Client: My target is a SPOR domain-containing protein from a termite gut metagenome, possibly just one domain: MLGTRHTGDEVKILKISGYRVQLYAGNNSREAHNYVTTLASKVKELFPDTEVYTFFTPPRWICQAGDFSTIEEAEAMLHQLKSFLLLKDMFIVKEQINVRL

My starting design is an 80-residue minibinder: SDEFIERVRNRLDEILELVRFAIELARNQGEDPPDEKEIDEMVPVLIEFTASLLGGPLTDAEREQLASMLRERIRLLAAQ

A model of the two together, with the target as the first chain:
């Protein structure tokens, strides 16, 4: 078998400290899981270049947008989303983020 | 104009679907749908967002047309 590196498919992801926008935190339910999945899909439609993450941090289903190396970038995303998400609890969080090389 | 609305239709549908879903999420958490004051605050920002998706500024007539449509559509969504 030929090595996979020749075809240029080696992708390197760095995990560094940065910022994300937390969009929604539901409860520990199937309904909340469905809500974060649907929210992620709809946000991705309008922001196709932005990663949207869903995960479970007990006892909550969480939806977060972006991998921002600066707080200013995260603030810009938050500002864009506040106008139509009507969600009281959106805020910027510090996270280990994924940076593609 | 009718040409303007057709040009923005797909983006407008996506924006309004996200608004509809956000209202659903808020309702599920016991929050009221947007009232008239909140809609008045949302509409100017949604107009600017729409302009950015289209790649440029809107004329005053286009802004008024979009504002009227957004306000009407969001009122209908909030009433559901």

How does it sit?

Consultant: The complexes are computer models, and every binding outcome is a prediction drawn from them. The binder's first helix lies across the target's Tyr35, Leu39, Lys42 and Leu46. Its second helix and the connecting loop meet the stretch from the target's Ser83 to Lys88.

Client: In the binder, loop residue Pro34 touches the target's Leu86, and second-helix Phe49 its Leu46, Phe47 and Phe84. Do serine in place of Pro34 and alanine in place of Phe49 undermine binding?

Consultant: Yes, severely, the prediction says. No reliable pose emerges. Alanine probably leaves that hydrophobic patch uncovered, though serine may also loosen the loop.

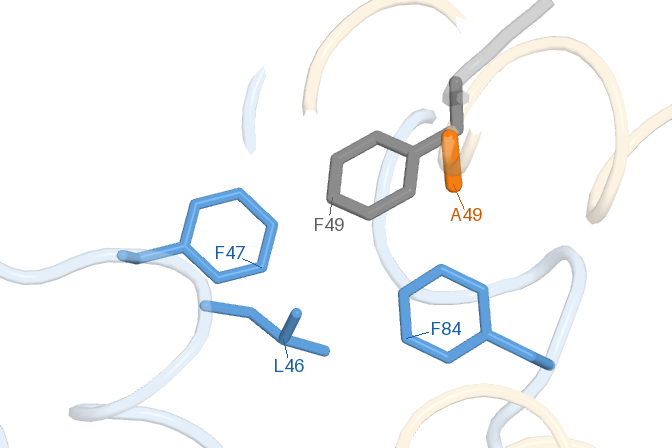
Alanine replacing Phe49 by the target's Leu46, Phe47 and Phe84, overlaid on the earlier pose, with old side chains gray, new orange and target residues blue. These views use one predicted model apiece and draw its polar contacts as dashes; the text goes by what most predictions agree on, which may be fewer bonds.

Client: Arg20 sits near the target's like-charged Lys42, and Phe21 rests against its Tyr35, Thr38, Leu39 and Lys42. With lysine in place of Arg20 and tyrosine in place of Phe21, what happens?

Consultant: Predicted binding decreases. Tyr21 keeps those contacts and hydrogen-bonds to the target's Tyr35 backbone, but the binder's Glu24 loses Tyr35, and Lys20 has no steady partner. Either change could be responsible.

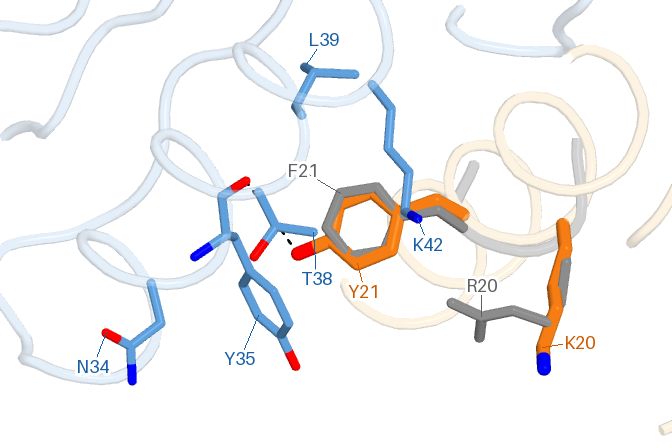
Tyr21 and Lys20 with the target's Tyr35 and Lys42.

Client: I only have budget for improvements. Does methionine in place of Phe21 qualify, with serine for Gln29, which touches the target's Tyr24, and tyrosine for Glu38, which pairs with its Lys88?

Consultant: It doesn't; expected binding plunges, without a dependable pose. Losing the flat ring or the salt bridge could explain it.

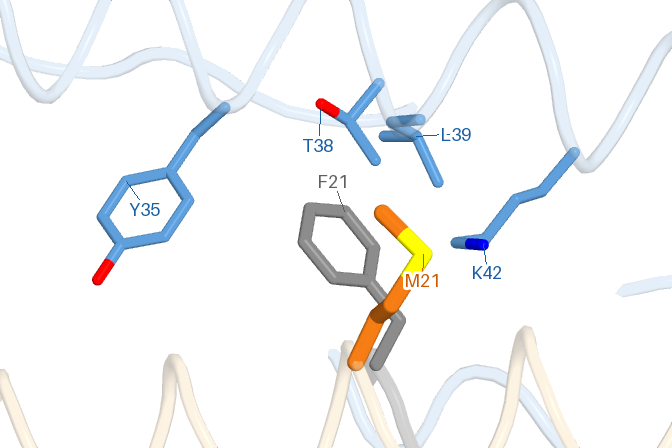
Met21 over the earlier pose, by the target's Tyr35 and Leu39.

Client: Val19 grazes the target's Phe84, and Ala26 its Leu86 and Leu87. How does tryptophan in place of Val19 look, with valine for Phe21 and methionine for Ala26?

Consultant: Very poor; the model finds no convincing arrangement. Valine may be too short to cover the target's helix, while the larger residues may crowd the interface.

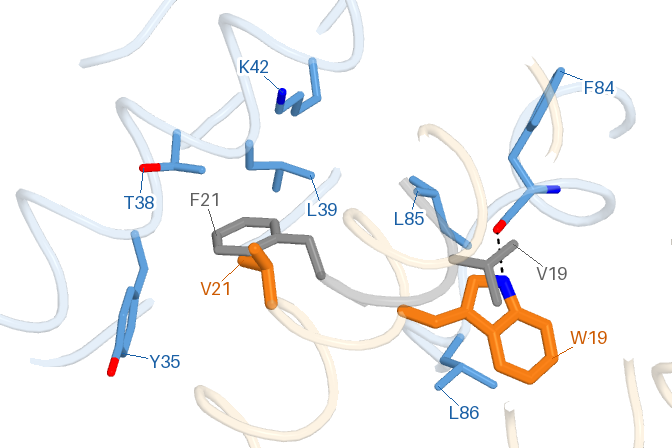
Val21 and Trp19 with the target's Tyr35 and Phe84.

Client: Leu18 nestles among the target's Val43, Leu46, Phe84 and Leu85. Does glutamate in place of Leu18 undermine binding, alongside serine for Pro34 and alanine for the noncontacting Ser52?

Consultant: Yes, heavily, as modelled. The binder shifts, Glu18 pairs with the target's Lys42, and Ser34 lets go of its Leu86. A salt bridge seems poor compensation for lost hydrophobic packing.

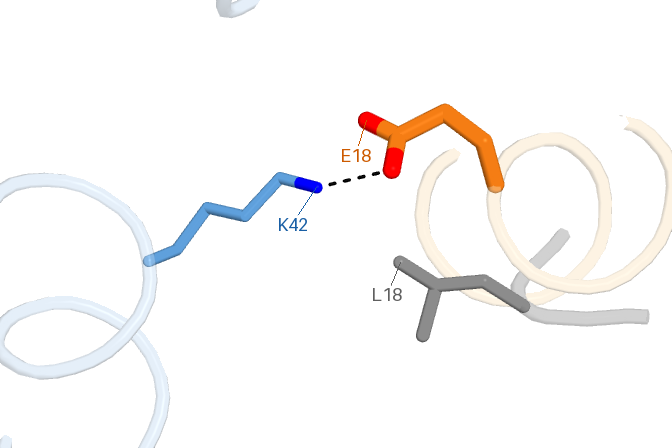
Glu18 and the target's Lys42, with the old binder overlaid on the new pose.

Client: Suppose I introduce arginine in place of both Leu18 and Ala26, with tyrosine for Phe21. What happens?

Consultant: Predicted binding drops steeply, and the pose is uncertain. Arg18 would bring charge into a greasy pocket beside the target's positive Lys42, a plausible cause.

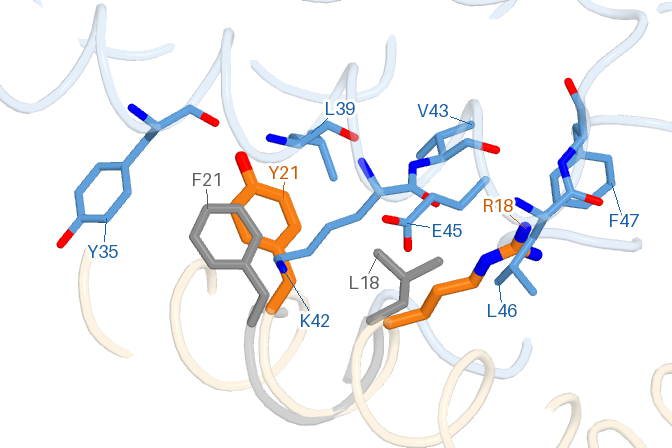
Arg18 and Tyr21 over the earlier pose, near the target's Lys42 and Leu46.

Client: Leu25 touches the target's Tyr24, Tyr35, Leu39 and Leu87, while Lys37 has no steady contact. Does isoleucine in place of Leu25, with glutamate for Lys37 and tyrosine for Phe49, earn my budget?

Consultant: It qualifies; computed binding goes up, and this becomes the running best. Tyr49 keeps the ring's contacts and hydrogen-bonds to the target's Leu46 backbone. Ile25 gives up the target's Leu39, and Glu37 stays unengaged. The new bond may help, but three changes share the credit.

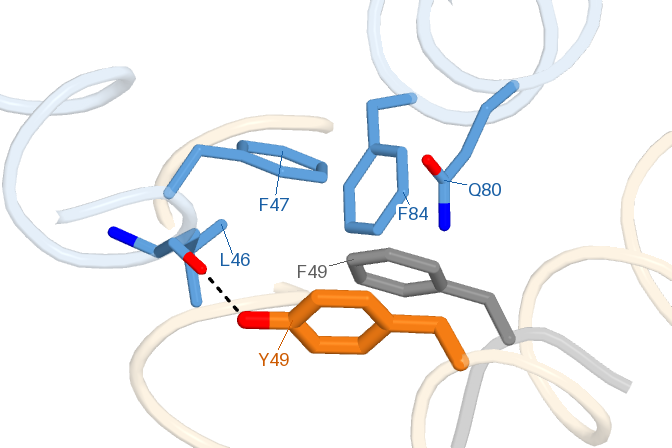
Tyr49 with the target's Leu46, Phe47 and Phe84.

Client: Ile15 now touches the target's Phe84, and Glu24 its Tyr35. How do tyrosine in place of Ile15 and leucine in place of Glu24 look?

Consultant: Poor; modelled binding deteriorates sharply. Tyr15 hydrogen-bonds to the target's Phe84 backbone, but Leu24 hardly reaches Tyr35, and the binder's Glu17 loses its salt bridge to Lys42. The bulkier ring may unseat the helix.

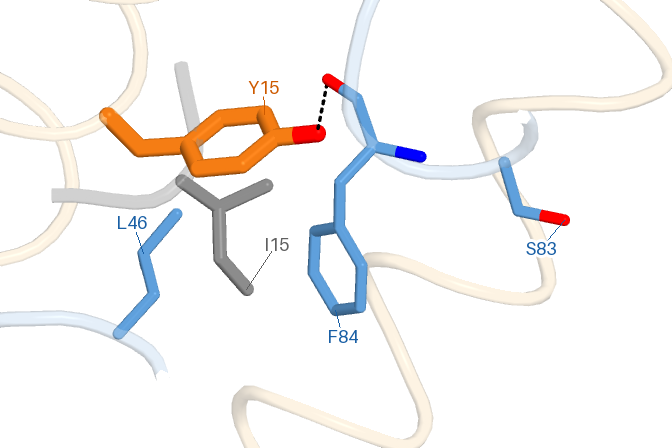
Tyr15 beside the target's Phe84.

Client: Do tryptophan in place of Ile15 and methionine in place of Pro34, at the same Phe84 and Leu86 contacts, undermine the running best?

Consultant: Yes, greatly, with no trustworthy pose predicted. Tryptophan may not fit, or the loop may need proline's rigidity.

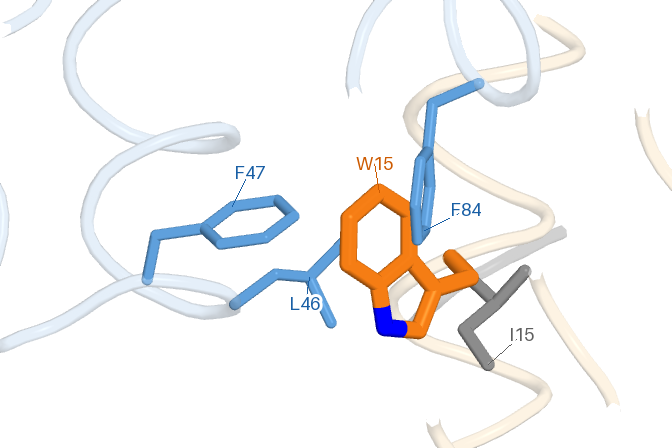
Trp15 over the earlier pose, near the target's Phe84.

Client: Val45 lies against the target's His79, Gln80 and Ser83. What happens with threonine in place of Val45, glutamine for the salt-bridging Glu17 and arginine for Glu24?

Consultant: Expected binding falls a long way, with no settled pose. Removing two acids near the target's Lys42 may hurt, as may making position 45 polar.

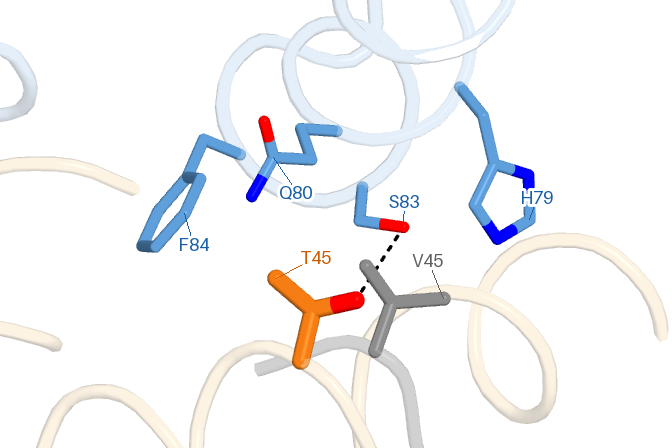
Thr45 with the target's His79, Gln80 and Ser83.

Client: Does glutamate in place of the pocket residue Leu18 qualify, with tryptophan for Tyr49 and tyrosine for Glu31, which touches the target's Lys88?

Consultant: It doesn't; computed binding goes far down, and placement is unclear. Burying charge is probably costly, and tryptophan lacks tyrosine's hydroxyl.

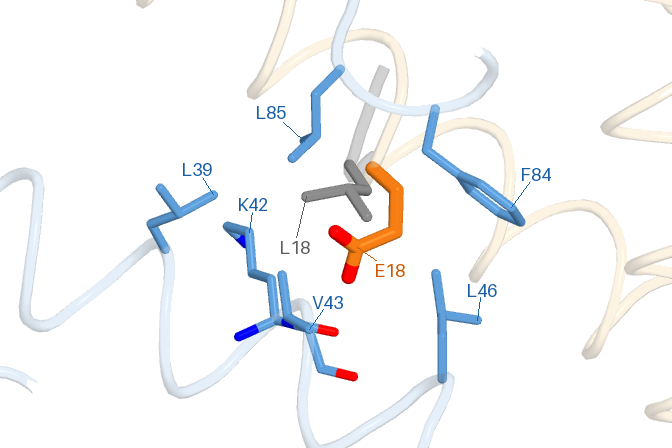
Glu18 over the earlier pose, among the target's Val43, Leu46 and Phe84.

Client: How does glutamate in place of Leu18 look with just isoleucine for Val19, which now leans on the target's Phe84?

Consultant: Very poor, with no credible modelled pose. Valine to isoleucine is conservative, so suspicion falls mainly on glutamate.

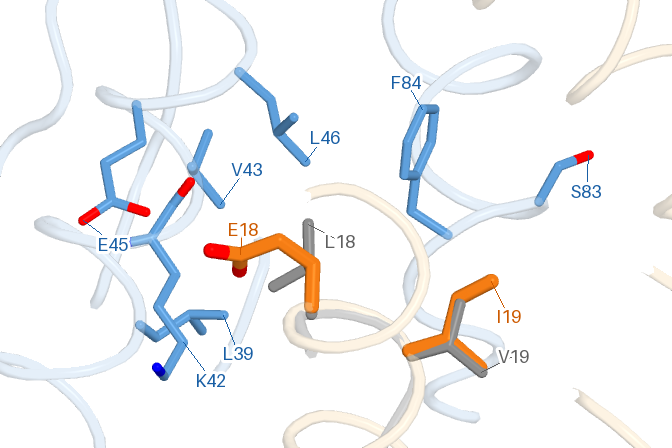
Glu18 and Ile19 over the earlier pose, by the target's Leu46 and Phe84.

Client: Do glutamine in place of Phe21 and isoleucine in place of Val45, one on each helix, undermine binding?

Consultant: Yes, by a wide predicted margin, leaving the pose unresolved. Polar glutamine likely cannot match a ring against the target's Tyr35 and Leu39.

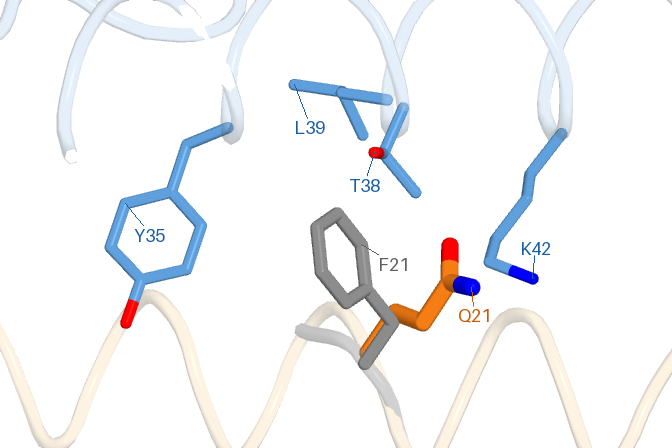
Gln21 over the earlier pose, by the target's Tyr35 and Leu39.

Client: Glu17 pairs with the target's Lys42, and Ala22 touches its Leu85. What happens with aspartate in place of Glu17 and glycine in place of Ala22?

Consultant: Predicted binding increases, making this the running best. Asp17 keeps the salt bridge, Gly22 only brushes the target's Leu85 and Leu87, and the binder's Glu38 takes over from Met42 against Leu86. Shorter side chains may allow closer seating, but the contacts offer no clear explanation.

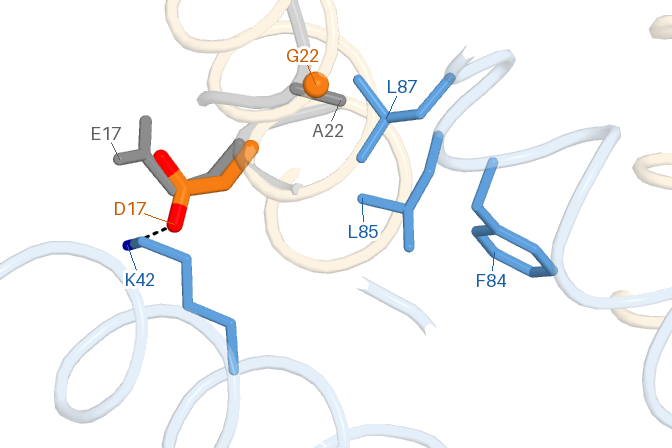
Asp17 and Gly22 with the target's Lys42 and Leu85.

Client: Does glutamate in place of Phe21 qualify, with valine for Glu38 at that Leu86 contact?

Consultant: It doesn't; expected binding goes down markedly. Glu21 merely grazes the target's Lys42, Val38 scarcely reaches Leu86, and Asp17's salt bridge breaks. The ring's broad coverage is probably missed.

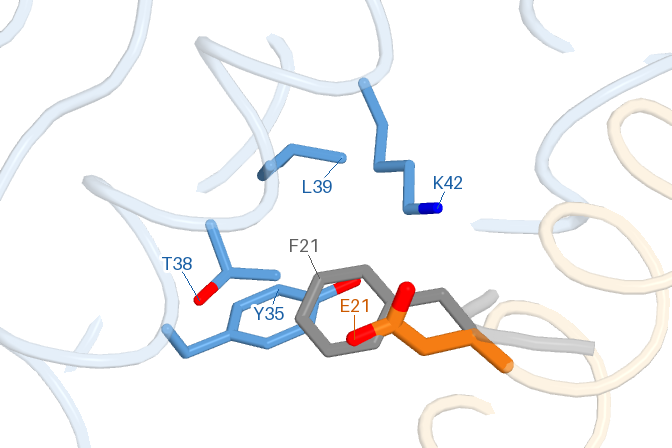
Glu21 with the target's Tyr35 and Lys42.

Client: The binder's own Leu46 touches the target's Ser83 and Phe84. How does lysine in place of it look, with valine for Ile15?

Consultant: Poor; computed binding deteriorates greatly. Lys46 retains only Phe84, which the binder's Val15 and Val19 no longer hold. That target ring seems to need hydrophobic cover.

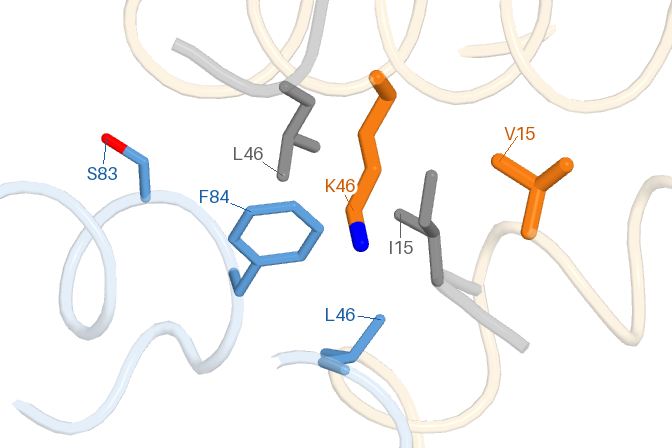
Lys46 and Val15 near the target's Phe84.

Client: Do phenylalanine in place of Leu18 and alanine in place of Val19, both Phe84 contacts, undermine the running best?

Consultant: Yes, substantially, in the prediction. Phe18 misses the target's Val43 and Leu85, and Ala19 hardly meets Phe84. Shape apparently matters as well as greasiness.

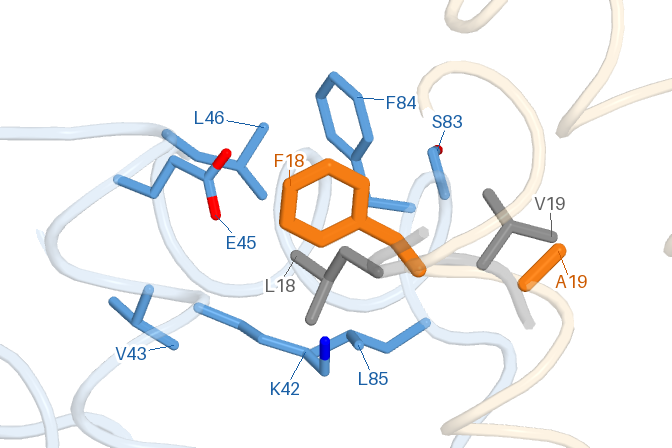
Phe18 and Ala19 with the target's Val43, Phe84 and Leu85.

Client: What happens with serine in place of Asp17, and glutamine in place of both interface rings, Phe21 and Tyr49?

Consultant: Predicted binding decreases drastically, with no firm pose. Stripping a salt bridge and both rings probably leaves too little grip.

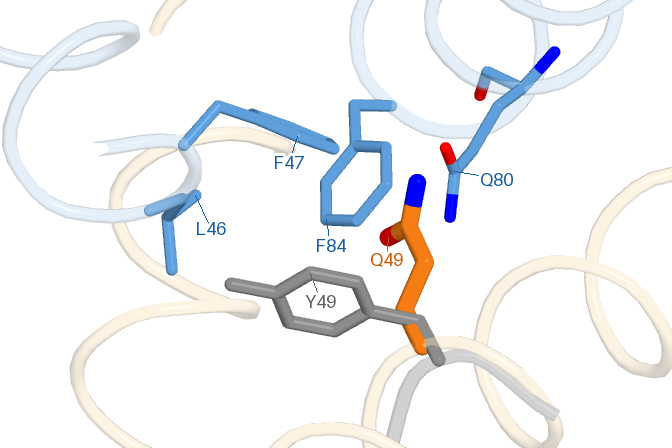
Gln49 over the earlier pose, by the target's Leu46, Phe47 and Phe84.

Client: Which design comes out best?

Consultant: The variant carrying Asp17, Gly22, Ile25, Glu37 and Tyr49. It has a confidently modelled interface and is predicted to bind far better than the start: SDEFIERVRNRLDEILDLVRFGIEIARNQGEDPPDEEEIDEMVPVLIEYTASLLGGPLTDAEREQLASMLRERIRLLAAQ

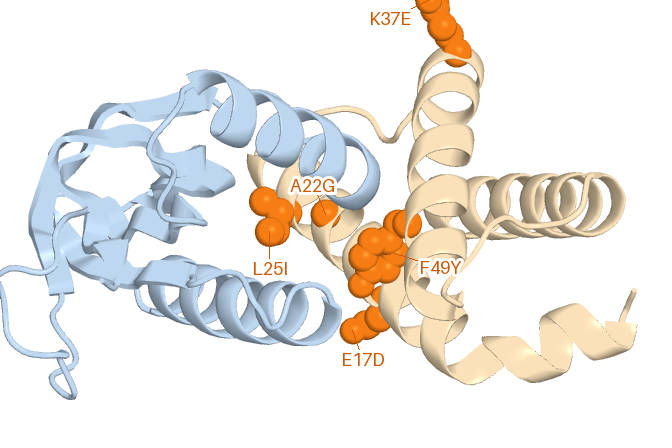
The final complex, target pale blue and binder pale orange, with changed side chains as orange spheres.

Client: What does this target want from a binder?

Consultant: The predictions favor leucine at 18 for the pocket around the target's Val43 and Leu85, phenylalanine at 21 against its Tyr35 and Leu39, and tyrosine at 49 by its Leu46 and Phe47. They favor aliphatic residues at binder positions 15, 19 and 46 around the target's Phe84, an acid at 17 facing its Lys42, and proline at 34 beside its Leu86. Since changes always come in combination, each preference is an inference. Avoid charge at 18, 21 or 46, bulky rings at 15, and trading hydrophobic packing for a lone hydrogen bond or salt bridge.